Researcher: The target is a Thoeris anti-defense 2-like domain-containing protein from Bacilli: MNIAEAARISKKTQKGITRKSWTPKGPTILPTNTKSGCIVELYRLHDSLTPRWQPSADDLLADDWEPVGYLDKRD

The starting design is an antibody Fv: VH: QVQLVQSGAEVKKPGASVKVSCKASGYTSTYSLTEWVRQAPRQGLEWMGEINHRRGSTRLNQKFKDRVTMTRDTSTSTVYMELSSLRSEDTAVYYCARKDLEYDDEYWGQGTLVTVSS VL: DIVMTQTPLSLSVTPGQPASISCRSSQSLVNKYVPILLYWYLHKPGQPPQLLIYEVSNRYSGVPDRFSGSGSGTDFTLKISRVEAEDVGVYYCMQGTLPPHTFGGGTKVEIK

Predicted structure:
Amino acid sequence: MNIAEAARISKKTQKGITRKSWTPKGPTILPTNTKSGCIVELYRLHDSLTPRWQPSADDLLADDWEPVGYLDKRD
Amino acid sequence: QVQLVQSGAEVKKPGASVKVSCKASGYTSTYSLTEWVRQAPRQGLEWMGEINHRRGSTRLNQKFKDRVTMTRDTSTSTVYMELSSLRSEDTAVYYCARKDLEYDDEYWGQGTLVTVSS
Amino acid sequence: DIVMTQTPLSLSVTPGQPASISCRSSQSLVNKYVPILLYWYLHKPGQPPQLLIYEVSNRYSGVPDRFSGSGSGTDFTLKISRVEAEDVGVYYCMQGTLPPHTFGGGTKVEIK
């Protein structure tokens, strides 16, 4: 799905969004309406929180966005 | 207004363990970390590790290997750092710092002096 | 581990004069996900460290505008445009890019 669709679902669950191409070791993005913007949470590698995600144009245009755990529920 | 209050000073013998508490009063976001930093006498600041409040997971400085443990009690808003197998070089002031990533706020505890002497 | 090297080790400054502190990392602090995680702290005797600058150049809330940060890659600078008596203490840079997070060795600032 696109970033806006994933973010709408993620806002309800508060689990964040990621790209399929980033899994399993890439970041989770936690959208906020604060000065921190989107918070980066690095799964398994760093597992820390850092504010102000810096998306690329490719990130914004990607269609492989998903809410965290969206595909895992099939398992 | 958030305040971090740490447990009191401790005197320990080599080989013992110490557990320092850091209690937050006031509201903090679920998007927060607590970091532990120490300063030995006449030395600089040293990062010991951090705990992610959202996940309960930790990142620890490998310098301490298995000697350091960090835990949280969400019901009391308290974080703990335990350092085992104490050595004289572990004599330091230990600080906790809470980073609230949603609001870009950073709060520091008052520091806890741990003295390790024979 | 990323080594953070600060220079000078100490400064003795006439009140009202500028001060400049350099911090160099042993490798690039550039991160593809977030801004450069380079921080400046002031540690005064009897107090916890206080954050001055986050992400290279952003002043933390309540920090006077005489403090400014700059730099990129591996080279970073903290400038105090006019040193005041309350600025006395030990200044540290810190990187948050790769664990373990590491501080510079510190720069002691004193008033002449």

How does it sit on the target?

Modeller: All structures and binding effects here are computed, not measured. Numbering is sequential along each chain. Heavy Tyr31 and Leu101 cover a largely hydrophobic target patch including Leu30, Ile39 and Leu49. Heavy Arg54 and Arg55 meet an acidic patch, target Glu41 and Asp47, while heavy Asp104 and light Glu55 both form salt bridges with target Arg52. Each variant is compared with the reference, the best design so far.

Researcher: Is heavy Asp104→Trp worth pursuing for binding?

Modeller: No, it is predicted to bind far worse. Tryptophan cannot replace the salt bridge to target Arg52, a plausible cause, but no reliable bound structure emerges to confirm that.

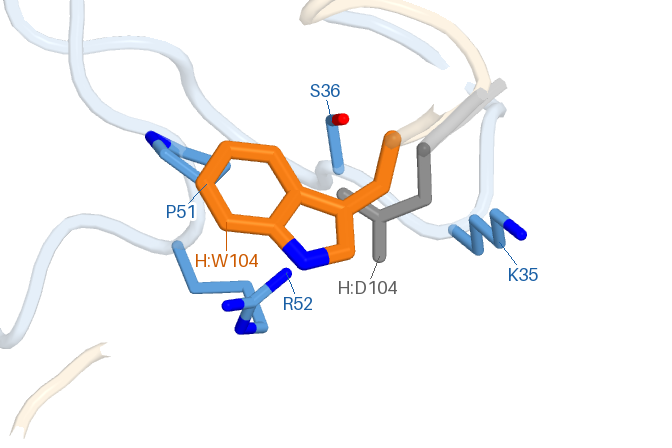
Heavy Asp104→Trp, with the old side chain gray, the new one orange, and target Lys35, Ser36, Pro51 and Arg52 blue. Only one of the repeated predictions is pictured each time, with dashes for its possible hydrogen bonds; only those that persist from model to model count as bonds in the text.

Researcher: How does heavy Asp104→Ser change affinity?

Modeller: It lowers predicted affinity sharply, again leaving the binder's placement uncertain. Since large and small replacements both fail, the missing charge probably matters more than size.

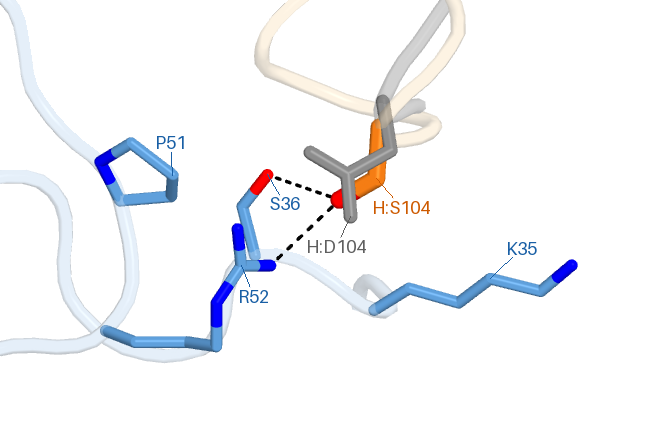
Heavy Asp104→Ser beside target Lys35, Ser36 and Arg52.

Researcher: Does light Glu55→Ser reduce affinity?

Modeller: Yes, predicted affinity falls. The other salt bridge to target Arg52 disappears, and serine finds no lasting contact, probably being too short. Heavy Arg54 also loses its bridge to target Glu41.

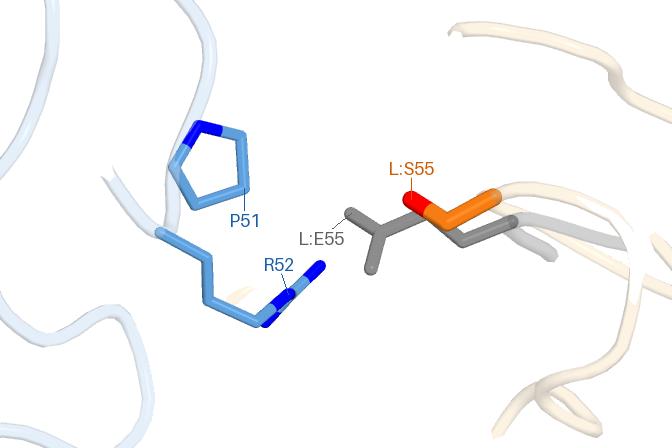
Light Glu55→Ser with target Pro51 and Arg52.

Researcher: What is your verdict on heavy Glu102→Leu with heavy Asp104→Ser: help, hindrance or neither?

Modeller: A hindrance to predicted binding. Leu102 keeps glutamate's backbone hydrogen bond to target Thr34 and adds packing against Thr32 and Ile39, while Ser104 offers target Arg52 only a hydrogen bond. The loss is milder than with serine alone, suggesting that leucine partly compensates.

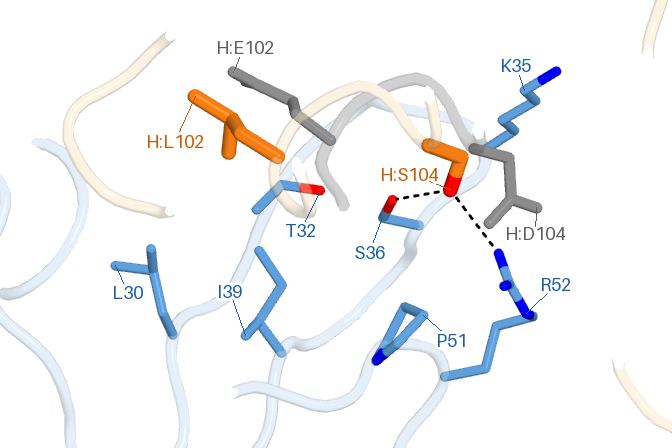
Heavy Glu102→Leu and Asp104→Ser near target Thr32, Ser36, Ile39 and Arg52.

Researcher: Is the variant with heavy Ser32→Asp and light Leu37→Phe worth pursuing?

Modeller: No, it is expected to bind worse. Phenylalanine retains leucine's contact with target Thr50 and reaches Pro51, while aspartate loses serine's faint touch on target Leu49. Heavy Asn52 also lets go of target Glu41 and Leu49. Either substitution could be responsible.

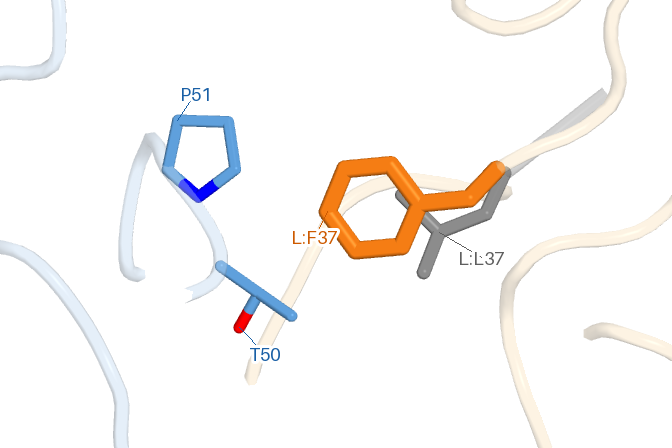
Light Leu37→Phe beside target Thr50 and Pro51.

Researcher: What does heavy Tyr31→His do to affinity?

Modeller: It lowers computed affinity. Histidine still rests against target Leu30 and Ile39 but no longer reaches Thr32, and heavy Asn52 and Arg54 lose hydrogen bonds. The smaller, more polar ring probably covers this patch less well.

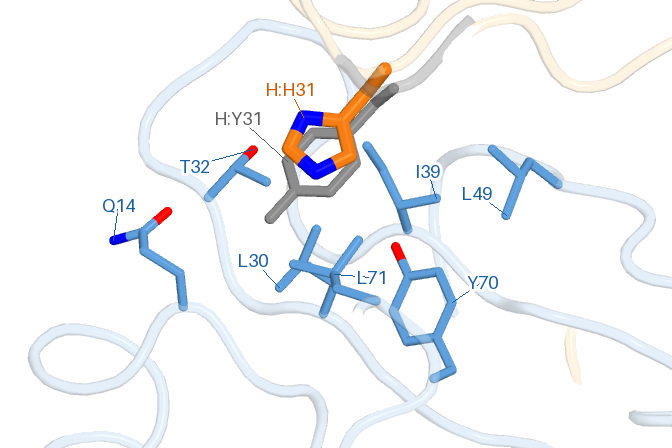
Heavy Tyr31→His with target Leu30, Thr32 and Ile39.

Researcher: Does light Pro35→Thr weaken binding?

Modeller: Yes, predicted binding is far weaker. Proline lies against target Arg52 and Gln54, whereas the threonine variant has no dependable placement, so there are no new contacts to explain the loss.

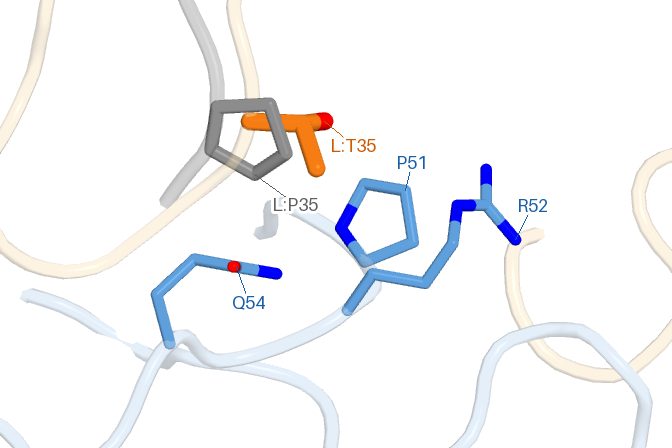
Light Pro35→Thr near target Pro51, Arg52 and Gln54.

Researcher: Is light Pro35→Arg a help, a hindrance or neither?

Modeller: Neither, really, for predicted binding. Arginine keeps the contact with target Gln54 but brings a like charge close to Arg52. Proline therefore seems dispensable, though the contacts do not explain why arginine is tolerated and threonine is not. The reference stays.

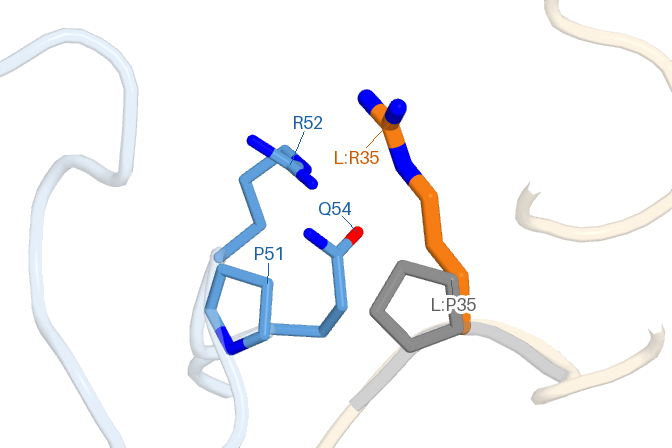
Light Pro35→Arg near target Pro51, Arg52 and Gln54.

Researcher: Is heavy Arg59→Trp with heavy Glu102→Asp worth pursuing?

Modeller: Yes, it is predicted to bind better, and becomes the reference. Where arginine touches target His46 and Asp47, tryptophan rests on His46 alone, perhaps offering its ring a better surface. The shorter Asp102 stays against target Thr34 but moves its backbone hydrogen bond to Lys35. Light Thr97 also gains a hydrogen bond to target Tyr43. Neither substitution can be credited separately.

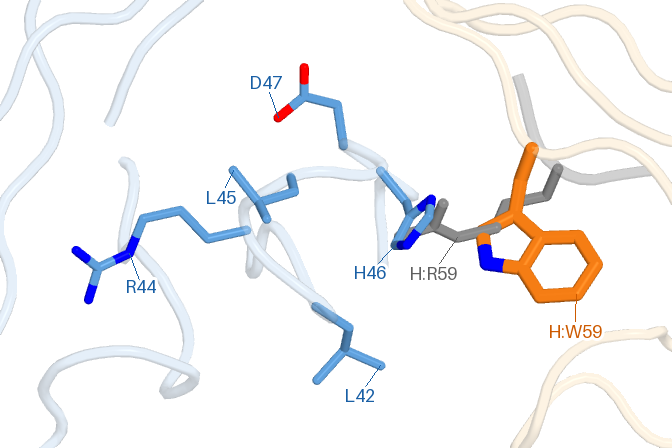
Heavy Arg59→Trp beside target Leu45, His46 and Asp47.

Researcher: How does light Glu55→Gln change affinity?

Modeller: It is expected to lower it. The salt bridge to target Arg52 becomes a hydrogen bond. Glutamine is nearly glutamate's size, so this result, together with serine's, points to charge as the important property.

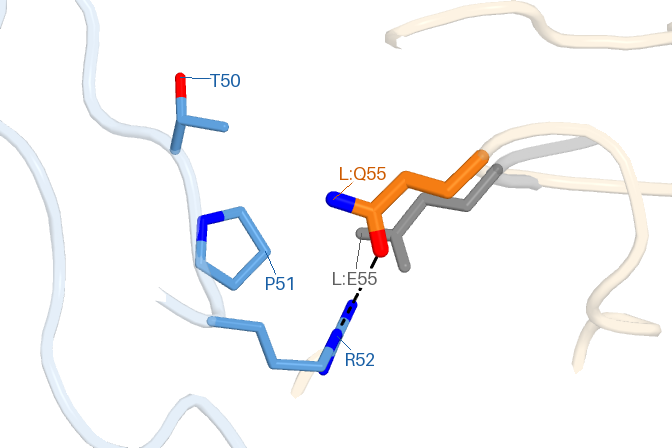
Light Glu55→Gln with target Thr50, Pro51 and Arg52.

Researcher: Do light Tyr54→Glu and light Leu98→Ile together reduce affinity?

Modeller: No, computed affinity is about the same, and neither is kept. Like tyrosine, glutamate only grazes target Arg52, forming no salt bridge. Isoleucine loosens leucine's contact with target Tyr43. An acid apparently needs more than mere proximity to that arginine.

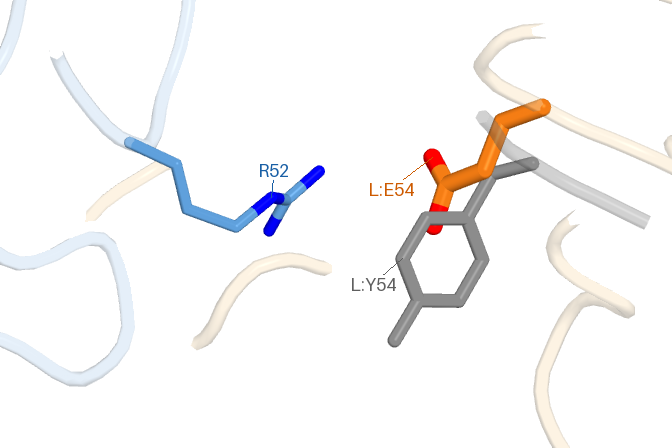
Light Tyr54→Glu near target Arg52.

Researcher: What is your verdict on heavy Leu101→Tyr?

Modeller: A hindrance to modelled binding. Tyrosine gains a hydrogen bond to the backbone of target Leu49 but gives up leucine's packing against Ile39 and Thr50. A branched aliphatic side chain probably fits this surface better than a flat ring.

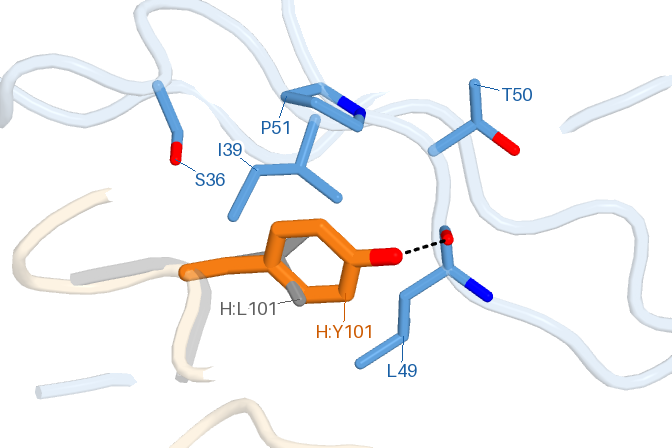
Heavy Leu101→Tyr among target Ile39, Leu49, Thr50 and Pro51.

Researcher: Is heavy Tyr103→Phe worth pursuing?

Modeller: Not for binding, which is predicted to be about unchanged, so tyrosine stays. Both rings merely brush target Lys35, suggesting that the hydroxyl contributes little.

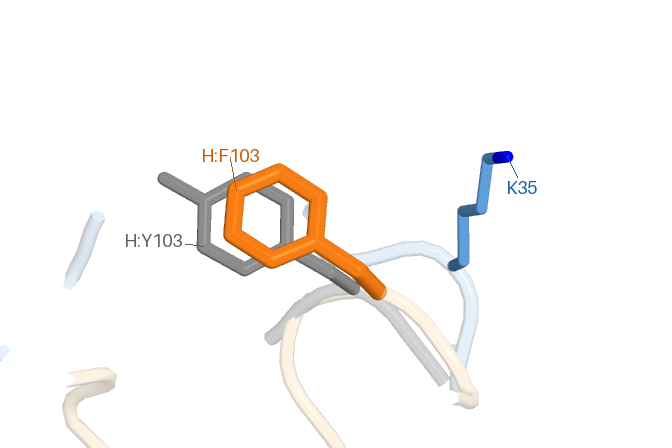
Heavy Tyr103→Phe beside target Lys35.

Researcher: How does heavy Leu33→Gln affect affinity?

Modeller: It raises predicted affinity and is carried into the reference. Glutamine preserves leucine's packing against target Leu49 and adds a hydrogen bond to that residue's backbone, while heavy Asn52 regains its bond to target Glu41. The benefit probably comes from adding polar contacts without sacrificing packing.

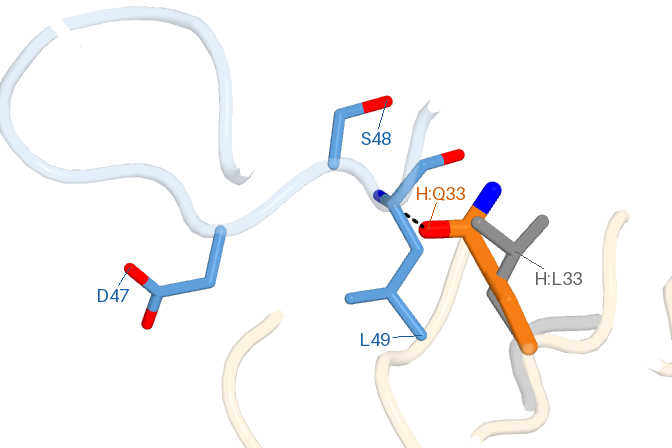
Heavy Leu33→Gln with target Asp47, Ser48 and Leu49.

Researcher: Does heavy Tyr31→Met with light Asn31→His reduce affinity?

Modeller: Yes, the predicted drop is large. Methionine keeps target Leu30 and Ile39 but loses Thr32 and Thr34, and histidine loses asparagine's marginal contact with target Leu42. Heavy Asp102 also releases target Thr34 and Lys35. This fits a need for tyrosine's broad ring, although the light substitution may contribute.

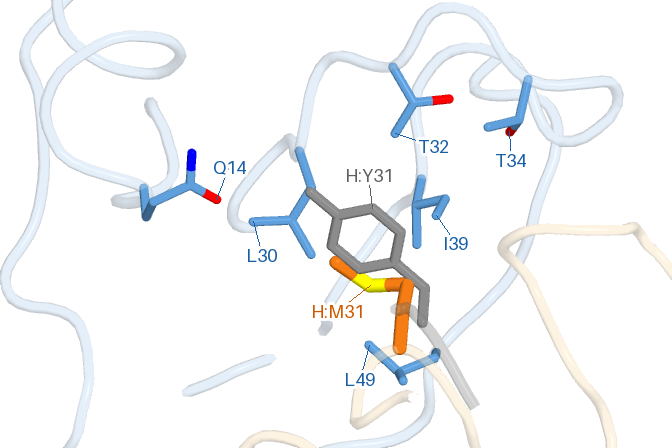
Heavy Tyr31→Met near target Leu30, Thr32, Thr34 and Ile39.

Researcher: Heavy Glu50→Thr with heavy Lys99→Trp: help, hindrance or neither?

Modeller: A hindrance, by prediction. Tryptophan reaches target Pro51, where lysine only skims Leu49, but threonine loses glutamate's hydrogen bond to target Ser48. Light Tyr33 also loses its backbone bond to target Gln54. The new packing may not repay those losses.

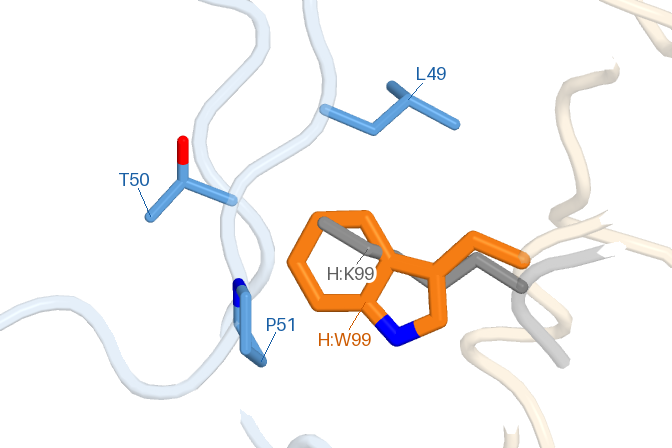
Heavy Lys99→Trp beside target Leu49, Thr50 and Pro51.

Researcher: Is heavy Leu101→Asn worth pursuing?

Modeller: No, it is predicted to bind far worse. The backbone hydrogen bond to target Ser36 and the contact with Ile39 survive, but packing against Ser36, Leu49 and Pro51 goes. As with tyrosine, leucine's shape and nonpolar surface seem hard to replace.

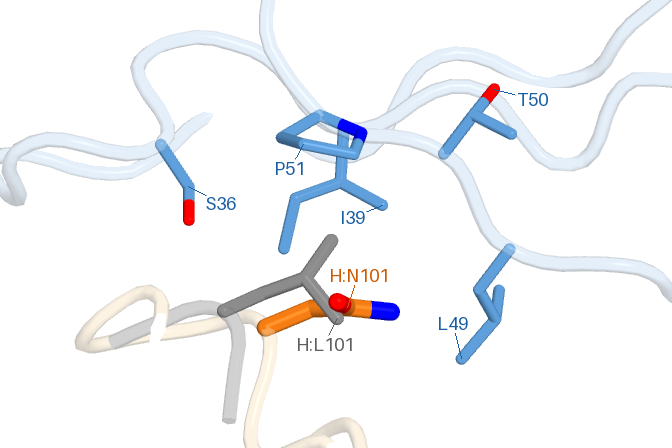
Heavy Leu101→Asn among target Ser36, Ile39, Leu49 and Pro51.

Researcher: How do heavy Asp105→Glu and light Pro35→Asn together change affinity?

Modeller: They raise computed affinity, and both are kept. Neither acid at heavy 105 holds a contact with the target, and asparagine keeps proline's contact with target Gln54 while losing Arg52. The contacts do not explain the gain or show which substitution supplies it.

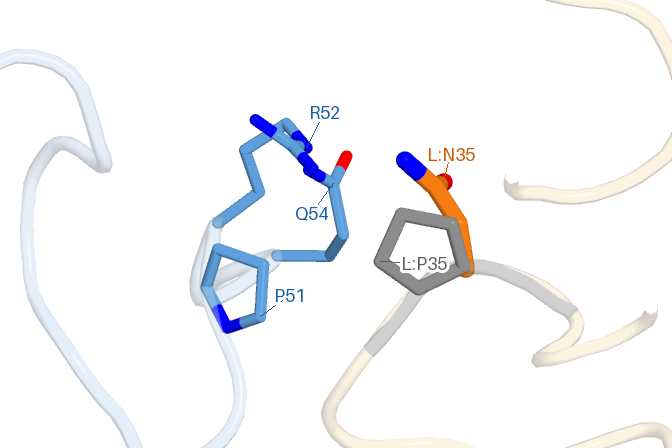
Light Pro35→Asn with target Pro51, Arg52 and Gln54.

Researcher: Which design is best overall?

Modeller: The one carrying heavy Leu33→Gln, Arg59→Trp, Glu102→Asp and Asp105→Glu, plus light Pro35→Asn. It has a confidently modelled interface and is predicted to bind far better than the start: VH: QVQLVQSGAEVKKPGASVKVSCKASGYTSTYSQTEWVRQAPRQGLEWMGEINHRRGSTWLNQKFKDRVTMTRDTSTSTVYMELSSLRSEDTAVYYCARKDLDYDEEYWGQGTLVTVSS VL: DIVMTQTPLSLSVTPGQPASISCRSSQSLVNKYVNILLYWYLHKPGQPPQLLIYEVSNRYSGVPDRFSGSGSGTDFTLKISRVEAEDVGVYYCMQGTLPPHTFGGGTKVEIK

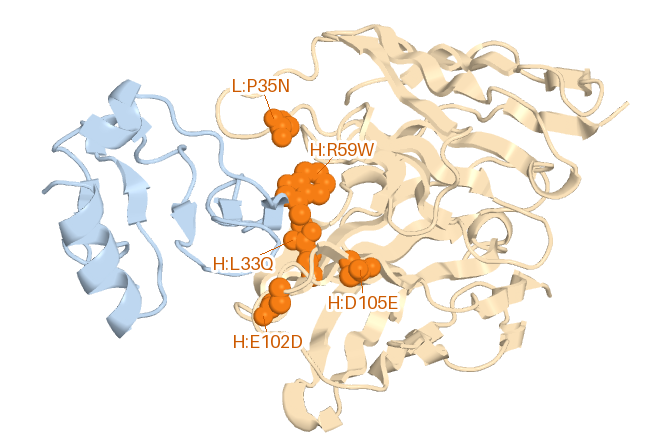
The whole final complex, with the target pale blue, the binder pale orange and side chains that differ from the start as orange spheres.

Researcher: What does this target want from a binder?

Modeller: The predictions favor acids at heavy 104 and light 55 to pair with target Arg52. For the hydrophobic patch they favor tyrosine at heavy 31, over target Leu30, Thr32 and Ile39, and leucine at heavy 101, over target Ile39, Leu49 and Pro51. At heavy 33 they prefer glutamine, which both packs against target Leu49 and bonds to its backbone.

The best design also keeps heavy Arg54 and Arg55 at the target's acidic patch, and heavy Glu50 at target Ser48. Heavy Trp59 with Asp102, and heavy Glu105 with light Asn35, are supported only as pairs. The predictions argue against threonine at light 35, neutralizing either partner of target Arg52, and giving up packing at heavy 31 or 101, even in exchange for a hydrogen bond.